Q: The target is a SinR family protein from the Patescibacteria group, possibly just one domain of it: MNTYLVSYDLRKPGKDYAPLHAFLKKYSAYAKPLESLWFVKSPLTAEGVRNEIMTQIDSNDRLFVVNVTKAGAAWTGVDNANSNWIKANM

The starting binder is a nanobody: EVQLVESGGGLVQPGGSLRLSCAASGSISSNYAMAWYRQAPGKGRELVAGISNRGFTDYADSVKGRFTISRDNAKNTLYLQMNSLRPEDTAVYYCAFLIGGGYGEDGKEYWGQGTLVTVSS

Modelled complex:
């Protein structure tokens, strides 16, 4: 199954986005190395992943989904748990 | 330990139909995603259809409108209804489950051994 980078801009200050976070945590495998950037594993296509996550945001929010399976990546300032997850899943 | 057993493959003429099944045995959580993949001779394994943890479905463009993925959660069984079959659908079909590992975990990915579908006149 593929690994997807999920990034968003949530445009409504003060809105409770806990439902979005709960939705993303339902993926079988996920990591959250940044405040608005997650990695998730899914059998869906990038479009399919975007479509299901779209149900949890409003029309002013921005969402970007990229298939990063076996892609090269580099990072800094990320905790060990998320760093190890990325090494194992990209 | 989880084991996956596919069934329903066989020889069928172009335009025909088959229904594939994949039964998961063993102790599994309720949080899993499922997919069918296929591999034609000399080709890489490709996604055919998937169901997300939340029940959303998606299909490869080549099978949209012809194939339907479904699941029976009570039986932990995945299905693929294949209609209007074409010679290019000839492949070994594999089911896969990705069972939830939680935050920072890889998840556990299980694969069946495959079932052959041959579409030929």
């Amino acid at each position: 199954m593929n690994t997807y980078l999920v990034s968003y801009d949530l445009r409504k200050p003060g809105k409770d986005y806990a439902p979005l976070h709960a939705f993303l945590k339902k993926y079988s495998a996920y990591a959250k190395p940044l405040e608005s950037l997650w990695f998730v594993k899914s059998p869906l296509t990038a479009e399919g992943v975007r479509n299901e996550i779209m149900t949890q945001i409003d029309s002013n929010d921005r969402l970007f989904v990229v298939n990063v399976t076996k892609a090269g990546a580099a990072w800094t300032g990320v905790d060990n748990a998320n760093s190890n997850w990325i090494k194992a899943n990209m | 330990e989880v084991q996956l057993v596919e069934s329903g493959g066989g020889l069928v003429q172009p335009g025909g139909s088959l229904r594939l099944s994949c039964a998961a045995s063993g102790s599994i959580s309720s949080n899993y995603a499922m997919a069918w993949y296929r591999q034609a001779p000399g080709k890489g394994r490709e996604l055919v259809a998937g169901i997300s943890n939340r029940g959303f479905t998606d299909y490869a463009d080549s099978v949209k409108g012809r194939f339907t993925i479904s699941r029976d959660n009570a039986k932990n069984t995945l299905y693929l209804q294949m209609n209007s079959l074409r010679p290019e659908d000839t492949a070994v079909y594999y089911c896969a489950f990705l069972i939830g590992g939680g935050y920072g975990e890889d998840g556990k990915e299980y694969w069946g051994q495959g079932t052959l579908v041959t579409v030929s006149s």

Where does it sit?

A: Its CDR1 lies against target K26 and P43, CDR2 extends from target F23 across L44 to T55, and CDR3 reaches target M1, S28 and Y30. Numbering runs sequentially along each chain, with no antibody scheme. Every structure and outcome here is computed rather than measured.

Q: Does binding survive the binder swap A33V intact?

A: No, it is predicted to weaken sharply. A33 in CDR1 rests against target P43, and with valine the binder has no reliable placement. A branched side chain may need more room than the proline leaves.

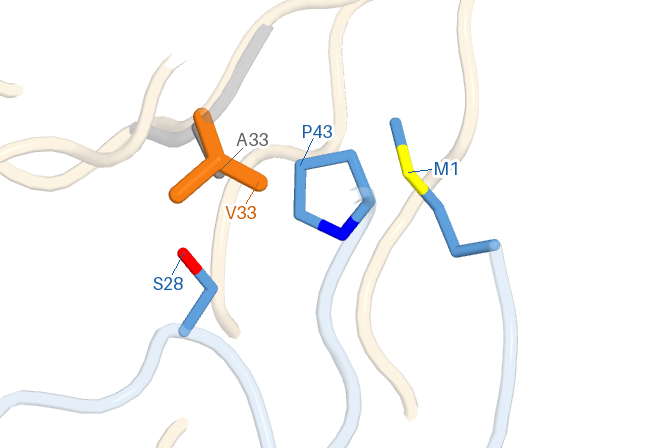
A33V near target M1, S28 and P43, with the old side chain gray, the new one orange and target residues blue. Each close-up shows one of several predicted models, with close polar atoms joined by dashes; the text follows the consensus of the predictions, so the two can differ.

Q: Could N31S with D58S cost the binder some of its grip?

A: Yes, the modelled grip loosens. N31 in CDR1 contacts target K26 and hydrogen-bonds to its backbone, whereas serine only grazes it. In CDR2, S58 keeps the aspartate's bonds to target T45, but binder N53 loses contacts with target K26, Y27 and S28. Either swap could be responsible.

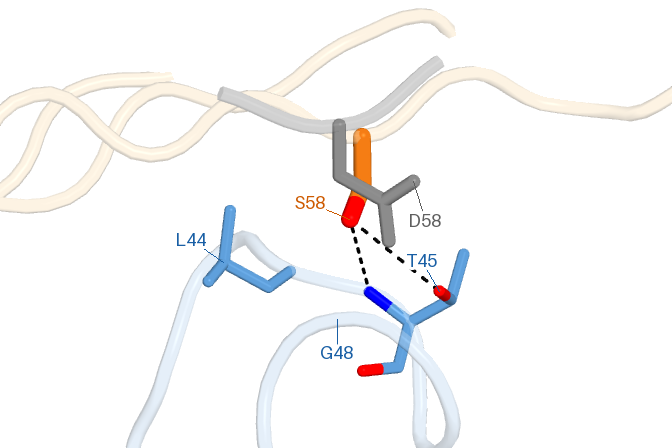
D58S beside target L44, T45 and G48.

Q: Would S52P with E105M make the binder better?

A: Probably not; it looks far worse, with no dependable predicted pose. S52 in CDR2 touches target L44 and hydrogen-bonds to target E52, while the backbone of E105 in CDR3 bonds to target W85. Proline removes the hydroxyl and constrains the loop, a plausible cause, though the swaps are not separated.

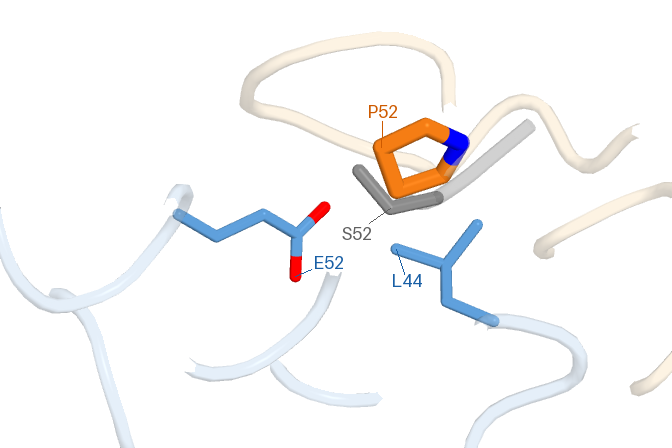
S52P beside target L44 and E52.

Q: Is L98F with G107P likely to harm binding?

A: No, the prediction is a benefit. In CDR3, F98 trades leucine's packing against target S28 and K41 for target P43, keeping its contact with target M1 and its backbone bond to S28. G107 hardly reaches the target, but proline nestles against target M1, S28, A29 and K41. Binder A35 also meets P43. The new packing seems to outweigh the loss of backbone bonds from binder residues 103 to 105 to target Y30 and W85. Both swaps carry forward in the best design so far.

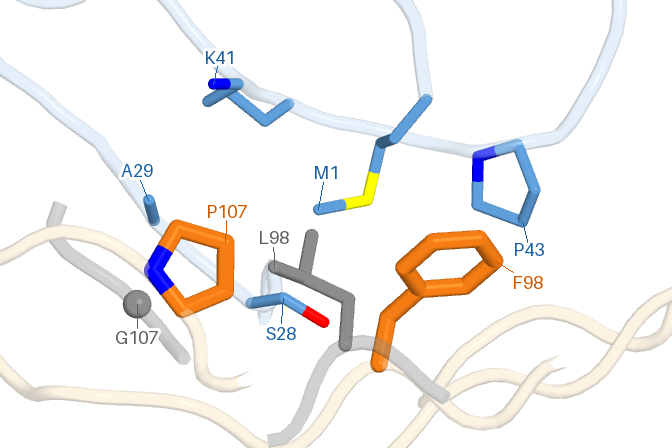
L98F and G107P among target M1, S28, A29, K41 and P43.

Q: Assuming a mutant adding E105F and E109Y were built, would it beat that design?

A: Probably not; it is expected to fall far short. In CDR3, F105 only skims target A29, while Y109 presses on target M1, which the glutamate merely brushes. Binder G102 gains a backbone bond to target S28, but binder F98 loses its own, and CDR1 loses packing against target K26 and P43. The added rings may shift the loops unfavorably.

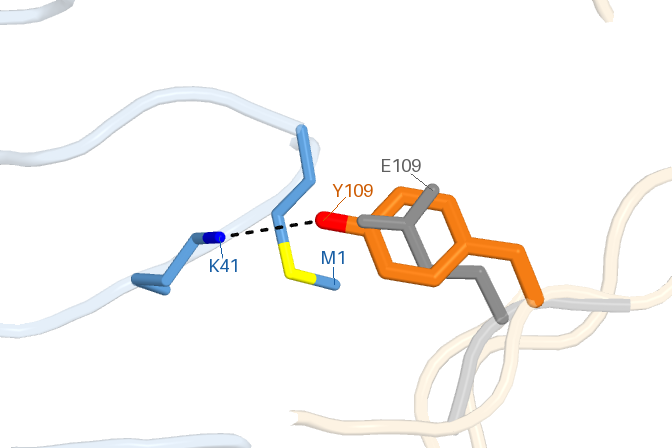
E109Y near target M1 and K41.

Q: Does binding survive R54W intact?

A: No, predicted binding weakens. R54 in CDR2 lies against target F23 and K26, and tryptophan adds target Y27 and E52. However, binder N31 and N53 stop packing against K26, and binder A35 leaves target P43. The bulky ring appears to gain contacts at its neighbors' expense.

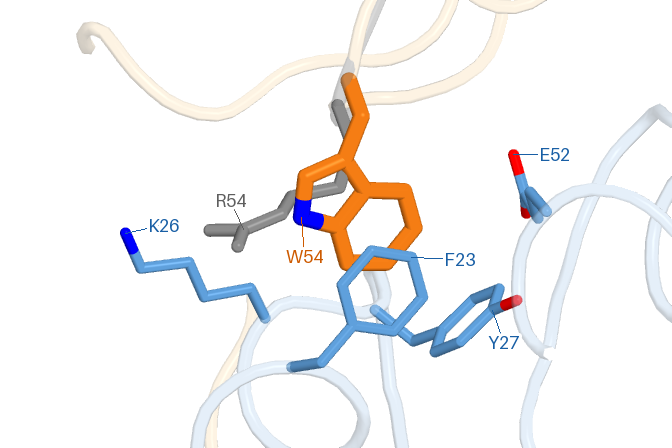
R54W with target F23, K26, Y27 and E52.

Q: Could I51L with F98V cost the binder some grip?

A: Yes, the computed grip loosens greatly, and no trustworthy pose emerges. I51 in CDR2 only brushes target L44, whereas F98 sits against target M1 and P43. Valine may be too short to replace that ring, although I51L could also disturb its own loop.

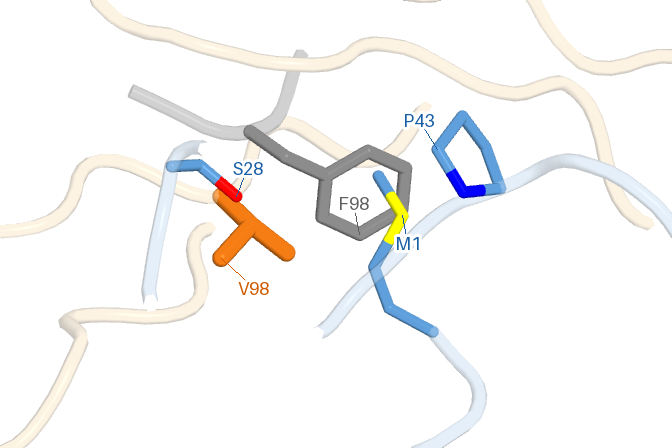
F98V near target M1, S28 and P43.

Q: Would S52K with F56Y improve the binder?

A: Probably not; the prediction is far worse, with no settled placement. Binder F56 lies against target F23, E52 and T55, and binder S52 bonds to that same glutamate. Lysine would complement its charge but may not fit where serine does. The tyrosine's share is unknown.

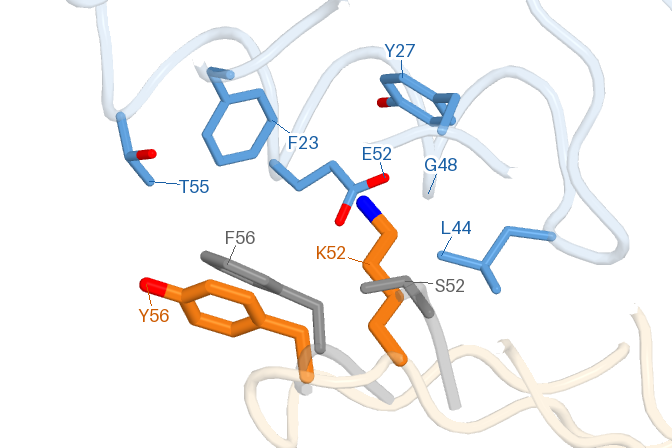
S52K and F56Y laid onto the earlier design's pose, near target F23, L44, E52 and T55.

Q: Is S52W alone likely to be harmful?

A: Yes, it is predicted to be very harmful, leaving the pose uncertain. Tryptophan removes the hydroxyl that bonds to target E52 and adds bulk beside target L44. Together with the proline and lysine mutants, this suggests a tight space suited to a small hydrogen-bond donor.

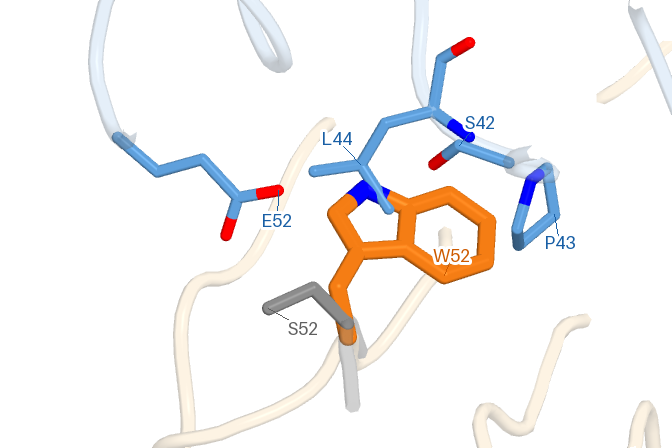
S52W laid onto the earlier design's pose, near target S42, P43, L44 and E52.

Q: If a mutant with G50N and Y103L were built, would it beat the best design so far?

A: Probably not; it falls far behind in the predictions and has no convincing pose. G50 in CDR2 grazes target L44, and Y103 in CDR3 leans on target Y30 and hydrogen-bonds to target N82. A side chain at 50 might crowd the interface, and leucine cannot make tyrosine's bond, but neither effect is isolated.

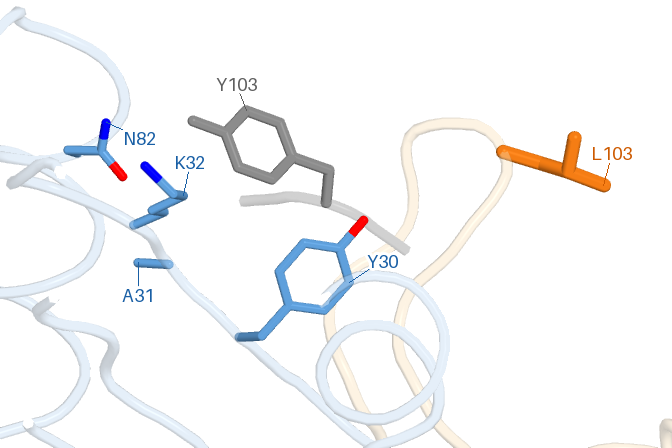
Y103L laid onto the earlier design's pose, near target Y30, A31, K32 and N82.

Q: Does binding survive R54N with G101N?

A: Yes, and it is predicted to improve. N54 keeps arginine's packing against target F23 and K26 and adds a hydrogen bond to the F23 backbone. In CDR3, N101 gives up glycine's backbone bond to target S28 and only skims it. A compact polar residue at 54 may suit this target helix, though the gain belongs to the pair. Both swaps are kept.

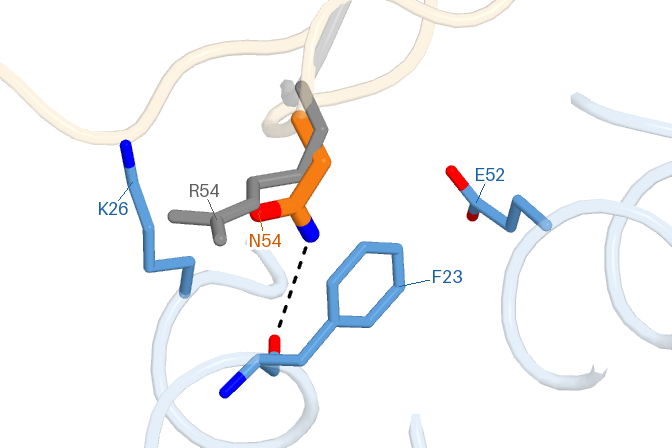
R54N beside target F23, K26 and E52.

Q: Could F56H with D58S cost this new design some grip?

A: Yes, the predicted grip loosens. H56 gains a hydrogen bond to target E52 but loses phenylalanine's contact with target T55. S58 still bonds to the backbone of target T45, but loses aspartate's other bond there and its packing against target T45 and G48. Binder L47 also leaves target L44, and binder N54 loses its new bond. A salt bridge gained between binder K64 and target E47 apparently cannot compensate.

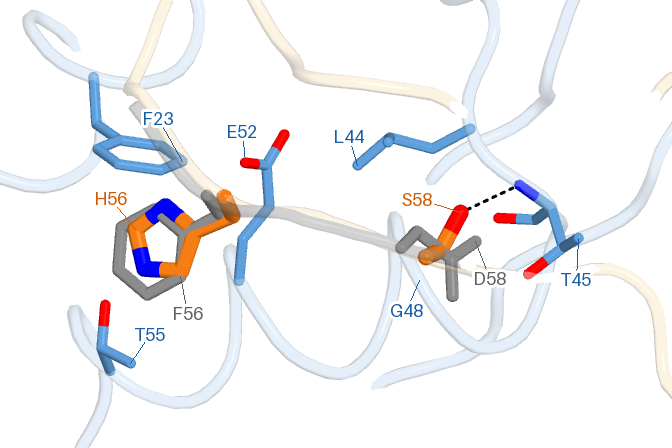
F56H and D58S with target F23, L44, T45, G48, E52 and T55.

Q: Would Y103N make the binder better?

A: Probably, yes, according to the predictions. Asparagine gives up tyrosine's bond to target N82 and scarcely meets target Y30. In exchange, the backbone of binder G104 hydrogen-bonds to target W85 and the Y30 backbone. A smaller polar residue may let CDR3 settle along the target strand. This swap joins the best design so far.

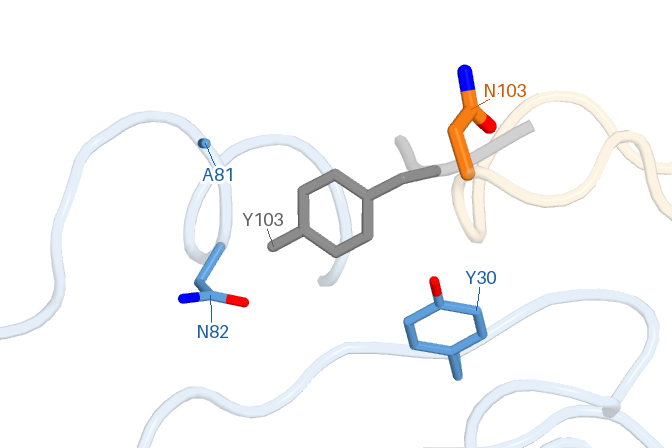
Y103N near target Y30, A81 and N82.

Q: Is D106G likely to harm binding?

A: No, it is expected to be neutral. D106 in CDR3 has no lasting target contact, and glycine only brushes target A29, K41 and N89, so little seems to be at stake. Binder Y37 gains a bond to the backbone of target M1, while binder P107 loses its packing against A29. The swap is not kept.

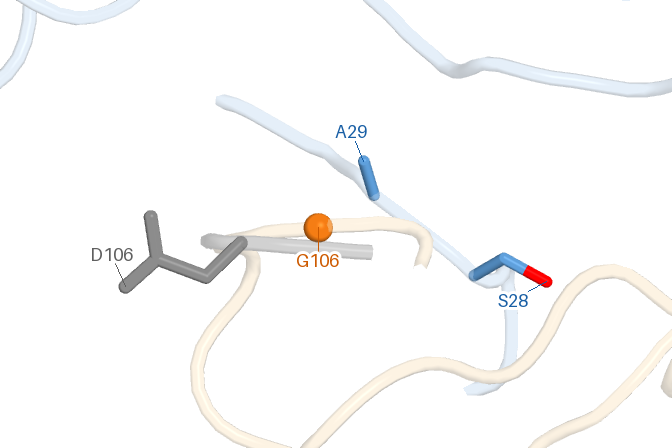
D106G near target S28 and A29.

Q: Assuming the D58K mutant were built, would it beat the best design so far?

A: Probably not; it is predicted to fall far short, with no reliable pose. Binder D58 fits against target L44, T45 and G48 and hydrogen-bonds to both the backbone and side chain of T45. Lysine is longer, oppositely charged and unable to accept hydrogen bonds with its side chain, which probably spoils that fit.

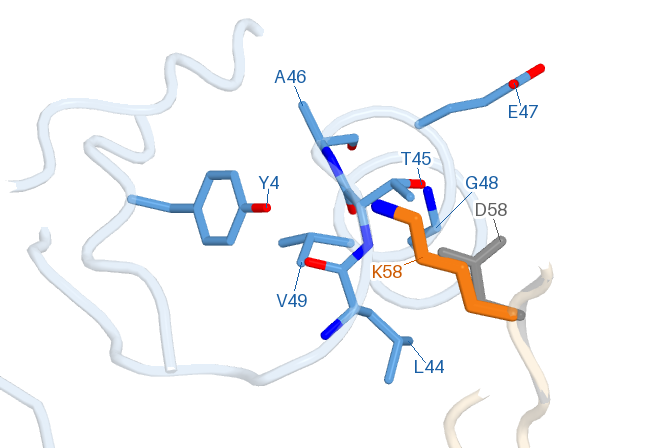
D58K laid onto the earlier design's pose, near target L44, T45, E47 and G48.

Q: Does binding survive I51R with G102S intact?

A: No, modelled binding weakens. Binder residue 51 still only grazes target L44, and residue 102 in CDR3 keeps its backbone bond to target Y30. The contacts do not explain this drop.

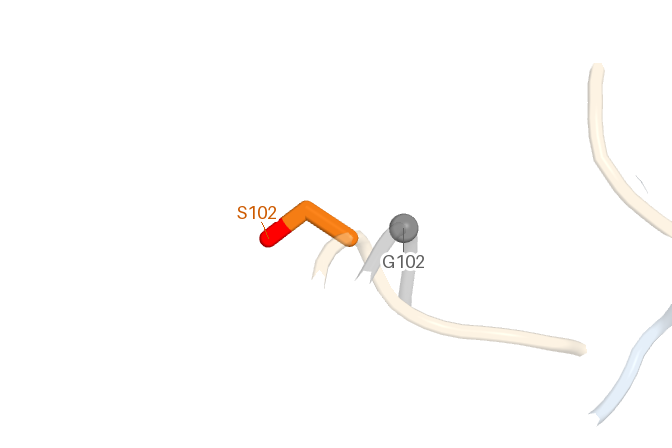
G102S, with no target residue close enough to be drawn.

Q: Could D58Y with F98Y cost the binder some grip?

A: Yes, the predicted grip loosens greatly. Y98 keeps phenylalanine's contacts, while Y58 still touches target L44 and T45 but loses the hydrogen bonds to T45. Binder P107 gains target K41, yet binder A35 and L47 lose their packing on the target's P43–L44 stretch. The contacts point toward position 58, without clearing F98Y.

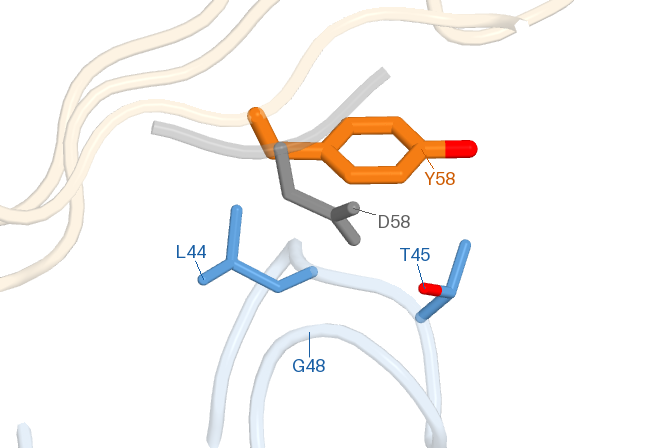
D58Y beside target L44, T45 and G48.

Q: Which design comes out best overall?

A: The one carrying R54N, L98F, G101N, Y103N and G107P. It has a confidently modelled interface and is predicted to bind far better than the start.

Its sequence is: EVQLVESGGGLVQPGGSLRLSCAASGSISSNYAMAWYRQAPGKGRELVAGISNNGFTDYADSVKGRFTISRDNAKNTLYLQMNSLRPEDTAVYYCAFFIGNGNGEDPKEYWGQGTLVTVSS

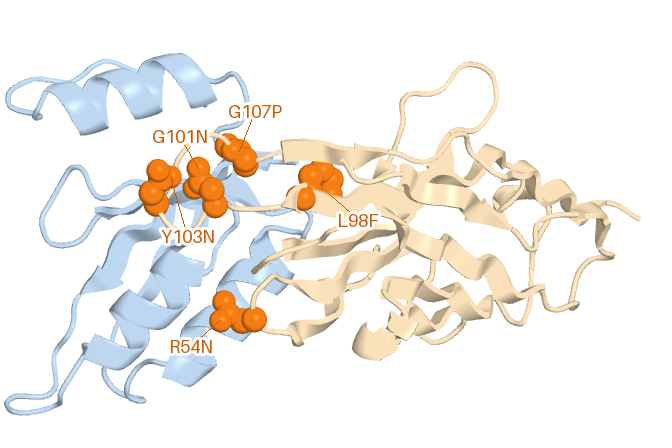
The whole final complex, with the target pale blue, the binder pale orange and side chains that differ from the start as orange spheres.

Q: What does this target want from a binder?

A: In CDR2, the predictions favor short polar side chains with well-placed hydrogen bonds: S52 to target E52, N53 to target K26 and S28, N54 to the backbone of target F23, and D58 to target T45. Binder F56 adds a nonpolar ring against the target helices.

Around target M1 and P43, they favor snug nonpolar packing from a small A33 and, as a pair, F98 and P107. Along target Y30, they favor asparagine over tyrosine at binder position 103, with the neighboring backbone making the bonds.

They disfavor extra bulk at binder positions 33 and 52, tryptophan at 54 and lysine at 58. Every mutant replacing S52 or D58 fares worse, though most carry a second swap. A larger side chain that gains contacts while its neighbors lose theirs can be a poor trade here.